# Fitting an antibody to a helical face of ribonuclease P protein

A helical surface that mixes hydrocarbon with polar and charged groups poses a double problem: a binder must cover the greasy patches while finding partners for the polar atoms it buries. The target here, the protein component of ribonuclease P from Acidobacteriota, presents such a surface to an antibody Fv. All structures and binding effects described below come from computation, not experiment.

Target sequence: MPKSISLRKSQEFRTVYEKGKRLDGHFITVFVSPNHLDCHRLGITASRKVSLRAVDRNRLKRLIRETFRLSEIVVSSTEKRYDWVINVKRSLLKVKLADSLKDFQRLISCLAIEEESKTYQAGQEKP

Starting heavy and light variable domains: VH: QVQLQQSGAELVKPGASVKISCKASGYTFKSYRINWVKQRPGKGLEWIGQIRPKNGMTNYNGKFKGKATLTADKSSSTAYMQFSSLTSEDSAVYFCARTERGKGYGLEYWGQGTTLTVSS VL: DIQMTQTTSSLSASLGDRVSISCRASQDLFIFLNWYQQKPDGTVKLLIHYYDHLVSGVPSRFSGSGFGTDYSLTITNLEQEDIATYFCQQMLFRRGTFGAGTKLEIK

Computed backbone of the complex, before any changes:
Amino acid sequence: MPKSISLRKSQEFRTVYEKGKRLDGHFITVFVSPNHLDCHRLGITASRKVSLRAVDRNRLKRLIRETFRLSEIVVSSTEKRYDWVINVKRSLLKVKLADSLKDFQRLISCLAIEEESKTYQAGQEKP
Amino acid sequence: QVQLQQSGAELVKPGASVKISCKASGYTFKSYRINWVKQRPGKGLEWIGQIRPKNGMTNYNGKFKGKATLTADKSSSTAYMQFSSLTSEDSAVYFCARTERGKGYGLEYWGQGTTLTVSS
Amino acid sequence: DIQMTQTTSSLSASLGDRVSISCRASQDLFIFLNWYQQKPDGTVKLLIHYYDHLVSGVPSRFSGSGFGTDYSLTITNLEQEDIATYFCQQMLFRRGTFGAGTKLEIK
């Protein structure tokens, strides 16, 4: 992923965890906080509680990066641009890309529904 | 409450043109896209196209490009669909429908339909 | 263009039954699939959007499922009012397509 679309600083992660909305999936937990940028940004957390082996944690991070990339059309469908932090769960170790995609994309549909409900009552323009 | 009121039934001859109207009320007209859908008797729904009243931008099913023309008038909160060079295949009920806010563009509110009969 | 296929054109069932209506797309719809109900009088109602989310006011006996290219609408505890034709639809990239519809009849 290009440098400009990755979260890198601890403060950036902390802001999303503190201010963001939590979305719980079967294999991942997603935190999202609106940003004021023209793009989405992604941070990934794979803790030692998920696996003590660095090779495992790196594989899961690659899986999540691929999931995010292949979900571009779904991610881009949101009204706002977000900073995303994805925490992997231990259950992700035993599944493949298709399961990760399904889990992530379902969570985005929930976010889209929430965005729509916040603007529906006023009849406001869509971005 | 959102309402889409369509113009009445039309009986026309082959080769003619017709313009069907869809008057919107109960919401901010320019903020939502209007879609048009065809249904021949005993057949399924067929998407014709959509128009964004805010700026007049349209998107058509390729089957209807050059056949149907979608316009919108913000001052009267009315969308229009004009057909040209009508044939018997154009005999159908035509619906207008407003999208929801989502990117799935679900058709949340529907007009009552306008019956078009093309008969020699 | 994306092709939407509903292979079952009509379906007969009894009151109280559980039925499922299938819809297949020629390419990945991700989450962008809608279901509609058209009553015999011609009125059309959006039932489900984002493939499995019920629109407000739709009875909970309706549910959607699927992912990618294969989707289903399930109706449990069938009632007389469920007599209708059901259409799946996608509008990915603003180019809409409906399935051919599945007519549900009560025996």

Residues are numbered sequentially along each chain. At the start, light F30, I31, F32, L92 and F93 gather around target I73 and V74. Light H49, Y50 and H53 meet the helix bearing target I113, and light F67 rests on target L101, K102 and Q105. Heavy CDR-H3 reaches target S77, E116, T119 and Y120. Each round mutates the running best, initially this design.

## Round 1: heavy G106H

Heavy G106H is predicted to be very harmful. This CDR-H3 glycine has no steady target contact, yet with histidine the complex cannot be placed reliably. The loop may need glycine's flexibility or small size. The starting design stays.

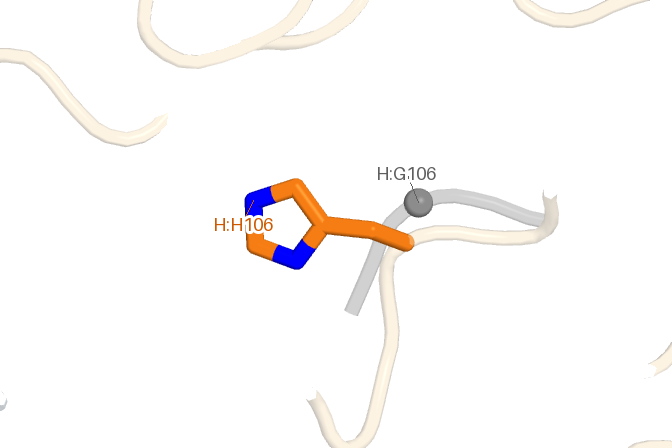
Heavy G106H is laid onto the earlier pose, with the old side chain gray and the new one orange; target residues, blue in these close-ups, are too distant to appear. Each close-up shows one of several predicted models, with close polar atoms joined by dashes; a bond that most other predictions lack is treated as absent in the text.

## Round 2: light F30Q/D52E

The prediction for light F30Q/D52E is that it is helpful. In CDR-L1, F30 lies against target I73 and V74. Glutamine still touches V74, hydrogen-bonds to its backbone and reaches target Q105. In CDR-L2, D52 has no steady partner, whereas the longer glutamate rests against target R106. Light Y50 loses contact with target S109.

An amide can satisfy backbone atoms as a phenyl ring cannot, and an acid suits an arginine neighbor, so either mutation could explain the gain. Both enter the running best.

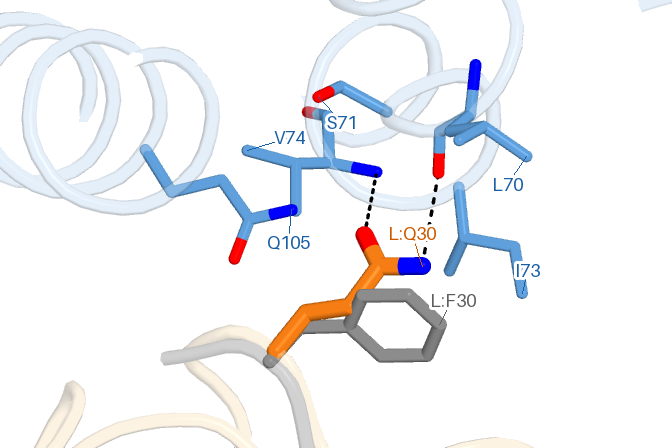
Light F30Q is shown with target L70, S71, I73, V74 and Q105.

## Round 3: light F32L

Light F32L is predicted to be helpful as well. Phenylalanine contacts target V74 and S77, while leucine settles on I73 and V74. Nearby, light Q30 gains contact with target S71 and a hydrogen bond to the I73 backbone. It gives up target Q105, and light I31 leaves target S109.

The smaller, branched side chain probably fits the aliphatic patch better and lets Q30 nestle against the helix. L32 is carried forward.

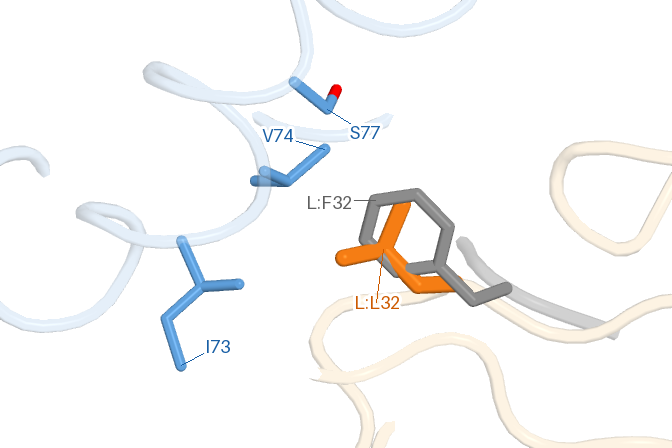
Light F32L appears beside target I73, V74 and S77.

## Round 4: heavy G104R with light Y50R

Together, heavy G104R and light Y50R are predicted to be very harmful. Light Y50 hydrogen-bonds to target S77 and lies across S77, S109, A112 and I113. Arginine keeps the hydrogen bond but packs only against A112. Heavy position 104, which as glycine grazes target E116, now touches S77.

Losing the ring's broad coverage is a plausible cause, though replacing a loop glycine may also cost. Neither mutation is kept.

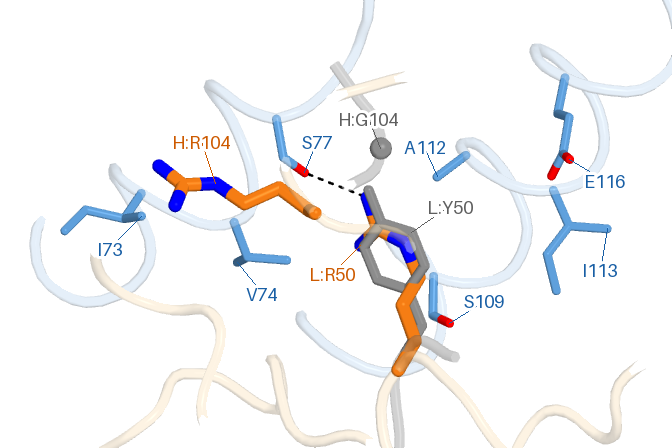
Light Y50R and heavy G104R are drawn among target residues including S77, S109, A112, I113 and E116.

## Round 5: heavy E100R with light Y50G

A very harmful effect is predicted for heavy E100R with light Y50G. Heavy E100 sits near the like charge of target E116, and arginine turns that repulsion into a salt bridge. Glycine at light 50, however, retains none of tyrosine's contacts, and light H53 slips off target C110.

The lost ring probably outweighs the improved charge pairing, although the effects are not separated. The running best is unchanged.

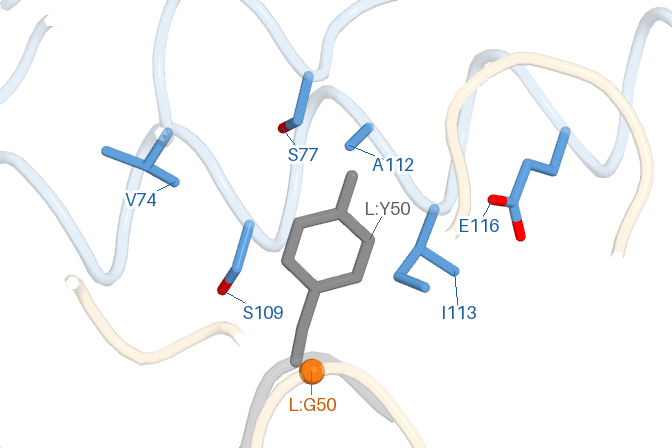
Light Y50G is shown against target V74, S77, S109, A112, I113 and E116.

## Round 6: heavy R101S with light H53Y

Heavy R101S with light H53Y is predicted to be strongly harmful. Heavy position 101 trades contact with target T119 for Y120. Tyrosine at light 53 preserves histidine's hydrogen bond to target S109 and its contacts with C110 and I113, but no longer packs against S109. Light L32 also loses target I73 and V74, and light Y50 stops packing against target S77.

The larger ring or the shortened heavy side chain may shift the binder off the aliphatic patch. Both are discarded.

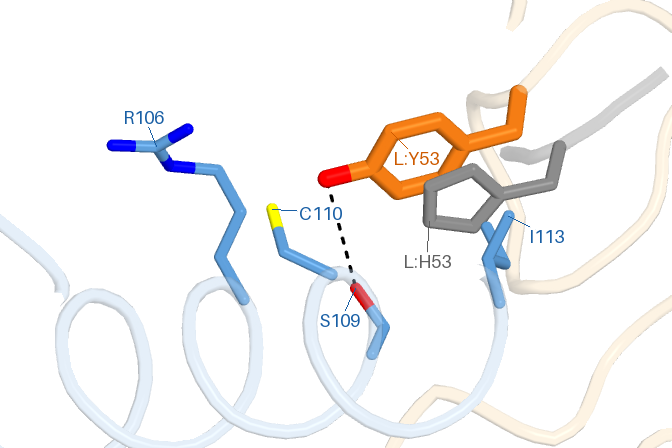
Light H53Y appears with target R106, S109, C110 and I113.

## Round 7: heavy K103H with light I31F

Pairing heavy K103H with light I31F is predicted to be very harmful. Beforehand, heavy K103 touches target S77 near the like-charged R81, and light I31 sits against target V74 and Q105. The variant has no dependable pose, so its contacts cannot be read. Crowding by phenylalanine is one possibility, but either mutation could be responsible, and neither is retained.

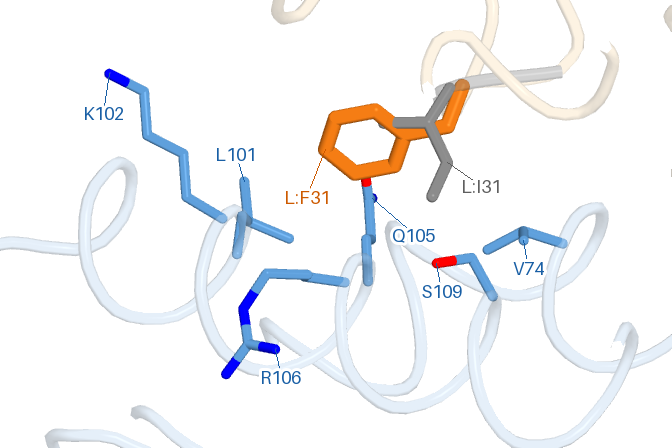
Light I31F is laid onto the earlier pose near target V74, L101, K102, Q105, R106 and S109.

## Round 8: heavy G104A with light H53R

Heavy G104A with light H53R is predicted to be harmful. Alanine loses glycine's faint touch on target E116. Arginine keeps the hydrogen bond to target S109 and the contact with I113, but stops packing on S109 and C110. It bonds to the backbone of target R106 while approaching that residue's positive charge.

Heavy K103 gains a salt bridge to target E116, apparently too little to offset poorer packing, repulsion or a stiffer loop. The running best stands.

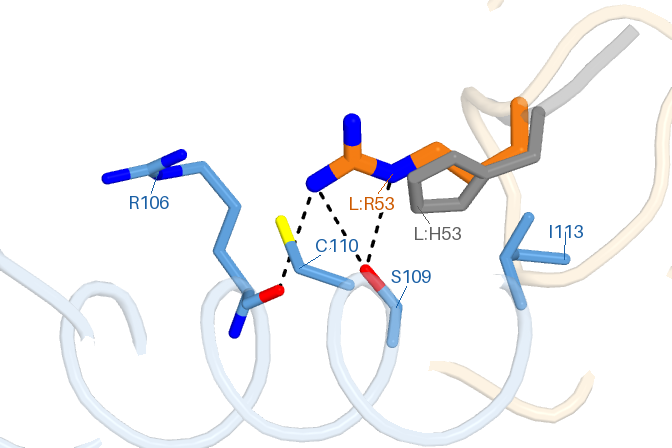
Light H53R is drawn beside target R106, S109, C110 and I113.

## Round 9: heavy R101Y with light L32Y

The combination of heavy R101Y and light L32Y is predicted to be very harmful. Heavy Y101 adds target Y120 to the existing T119 contact. Light Y32 keeps target I73 and V74 and adds a hydrogen bond to S77. Light Q30, however, loses both its packing and its backbone bond at I73.

A ring at light 32 may displace Q30, consistent with round 3, though heavy Y101 could share the blame. The pair is dropped.

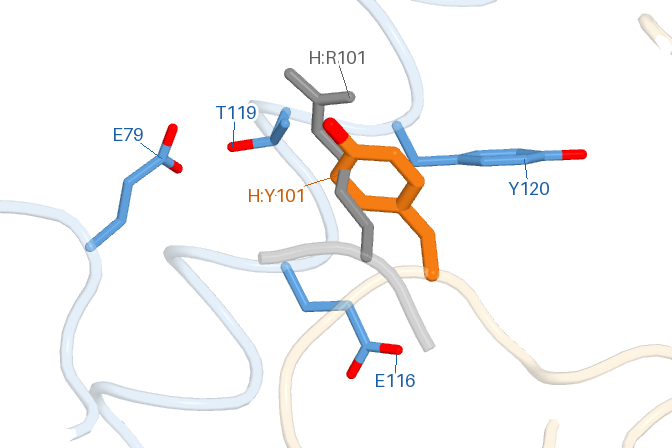
Heavy R101Y is shown with target E79, E116, T119 and Y120.

## Round 10: light Y51Q

On its own, light Y51Q is predicted to be very harmful. This CDR-L2 tyrosine only brushes target R106 and S109, and glutamine has no steady contact. The larger change is at light Q30, which leaves target S71 and I73 and hydrogen-bonds to Q105 instead. Y51 may therefore help position the neighboring CDR-L1, and it stays.

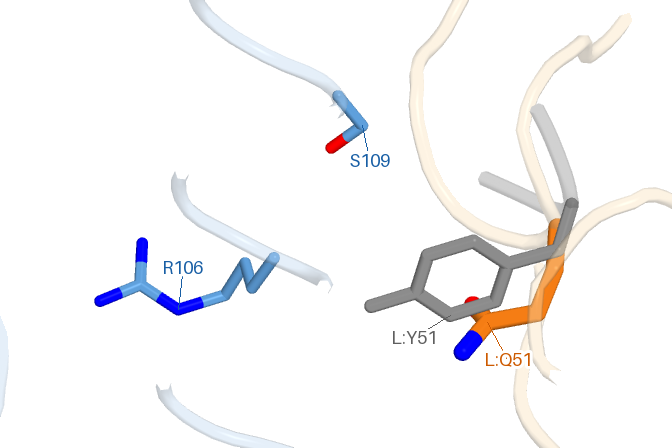
Light Y51Q appears near target R106 and S109.

## Round 11: light L32P

For light L32P, the predicted effect is very harmful. Leucine covers target I73 and V74, whereas the proline variant yields no reliable pose. Proline has less reach, lacks a backbone NH and restricts the chain, any of which could disrupt CDR-L1. Leucine remains.

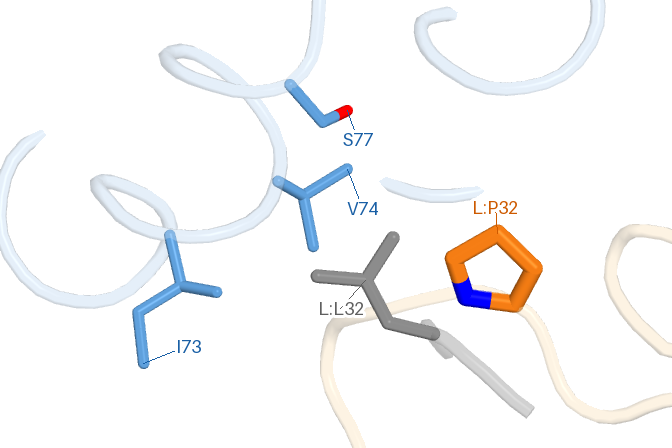
Light L32P is laid onto the earlier pose beside target I73, V74 and S77.

## Round 12: heavy E100R/Y105K

Heavy E100R/Y105K is predicted to be helpful. R100 replaces the repulsion at target E116 with a salt bridge and lies against E116 and Y120. Y105 has no steady contact, and lysine only skims target S77 and E116. Light Y50 stops packing against S77 but keeps its hydrogen bond.

Unlike in round 5, the salt bridge forms with Y50 present. It is the likeliest source of the gain, although K105 also adds positive charge near E116. Both mutations join the running best.

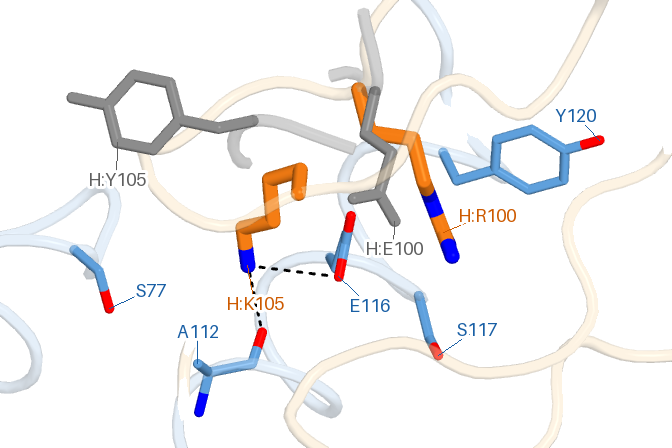
Heavy E100R/Y105K is drawn with target S77, A112, E116, S117 and Y120.

## Round 13: heavy Y32F/K105R

Heavy Y32F/K105R is predicted to be harmless, with no clear gain. Heavy position 32, in CDR-H1, has no steady target contact with either ring, and R105 merely grazes target I73. Heavy K103 moves from target S77 to E79, where it makes a backbone hydrogen bond. These conservative changes seem to be tolerated at the periphery, but they are not adopted.

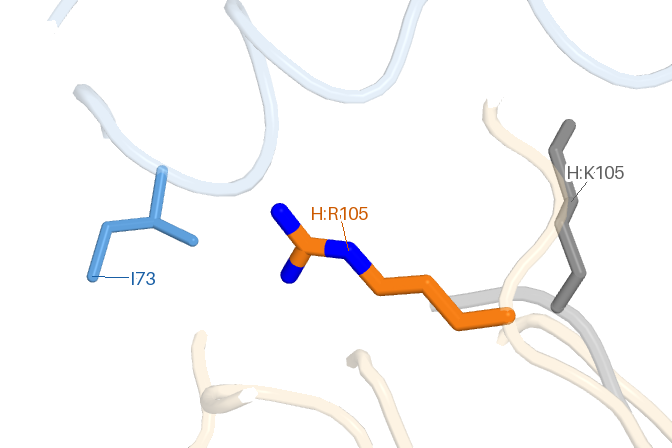
Heavy K105R is shown near target I73, with the old binder laid onto the new pose.

## Round 14: light L32R/H49N

Light L32R/H49N is predicted to be highly harmful. Arginine still touches target I73 and hydrogen-bonds to its backbone and to S76 and S77, but abandons V74. At framework position 49, asparagine hardly reaches target I113, against which histidine packs. Heavy R101 and K103 also lose target T119 and S77, respectively.

The new hydrogen bonds apparently cannot repay the weaker coverage of both hydrophobic patches. Neither mutation is kept.

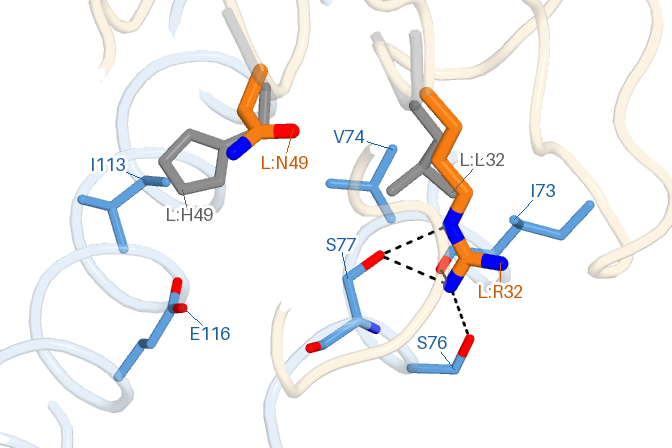
Light L32R/H49N appears with target I73, V74, S76, S77, I113 and E116.

## What this target asks of a binder

The best design is that of round 12, carrying light F30Q/F32L/D52E and heavy E100R/Y105K. Its modelled interface is confident, and it is predicted to bind far better than the start.

Final sequences: VH: QVQLQQSGAELVKPGASVKISCKASGYTFKSYRINWVKQRPGKGLEWIGQIRPKNGMTNYNGKFKGKATLTADKSSSTAYMQFSSLTSEDSAVYFCARTRRGKGKGLEYWGQGTTLTVSS VL: DIQMTQTTSSLSASLGDRVSISCRASQDLQILLNWYQQKPDGTVKLLIHYYEHLVSGVPSRFSGSGFGTDYSLTITNLEQEDIATYFCQQMLFRRGTFGAGTKLEIK

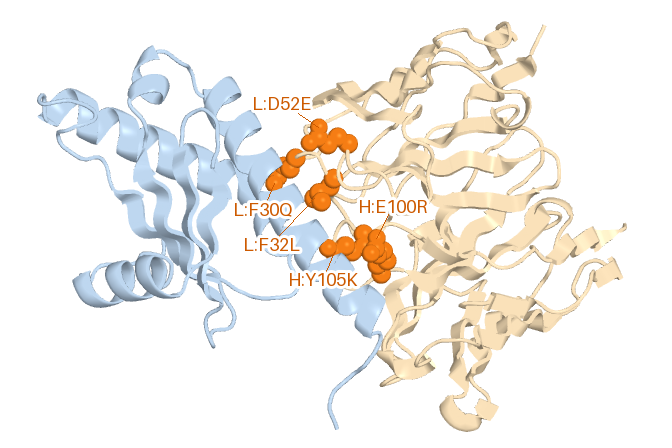
The whole final complex is shown with the target pale blue, the binder pale orange and side chains that differ from the start as orange spheres.

Around target I73 and V74, the predictions favor aliphatic side chains at light 31, 32 and 92, with leucine at 32 the only gain traced to a single mutation. Beside them, glutamine at light 30 bonds to the backbone of target L70, I73 and V74. Around target I113, they favor keeping the rings of light H49, Y50 and H53, the latter two also bonding to target S77 and S109. Light F67 covers target L101 and K102. At target E116 they favor a positive partner, heavy R100, with heavy R101 and E108 engaging target T119 and Y120.

The predictions argue against proline at light 32 and against disturbing heavy G106 or light Y51, despite their scant contacts. Less certainly, because the mutations came in pairs, they disfavor bulky residues at light 31 and 32, replacing heavy G104 or R101, and trading hydrophobic coverage for extra polar bonds.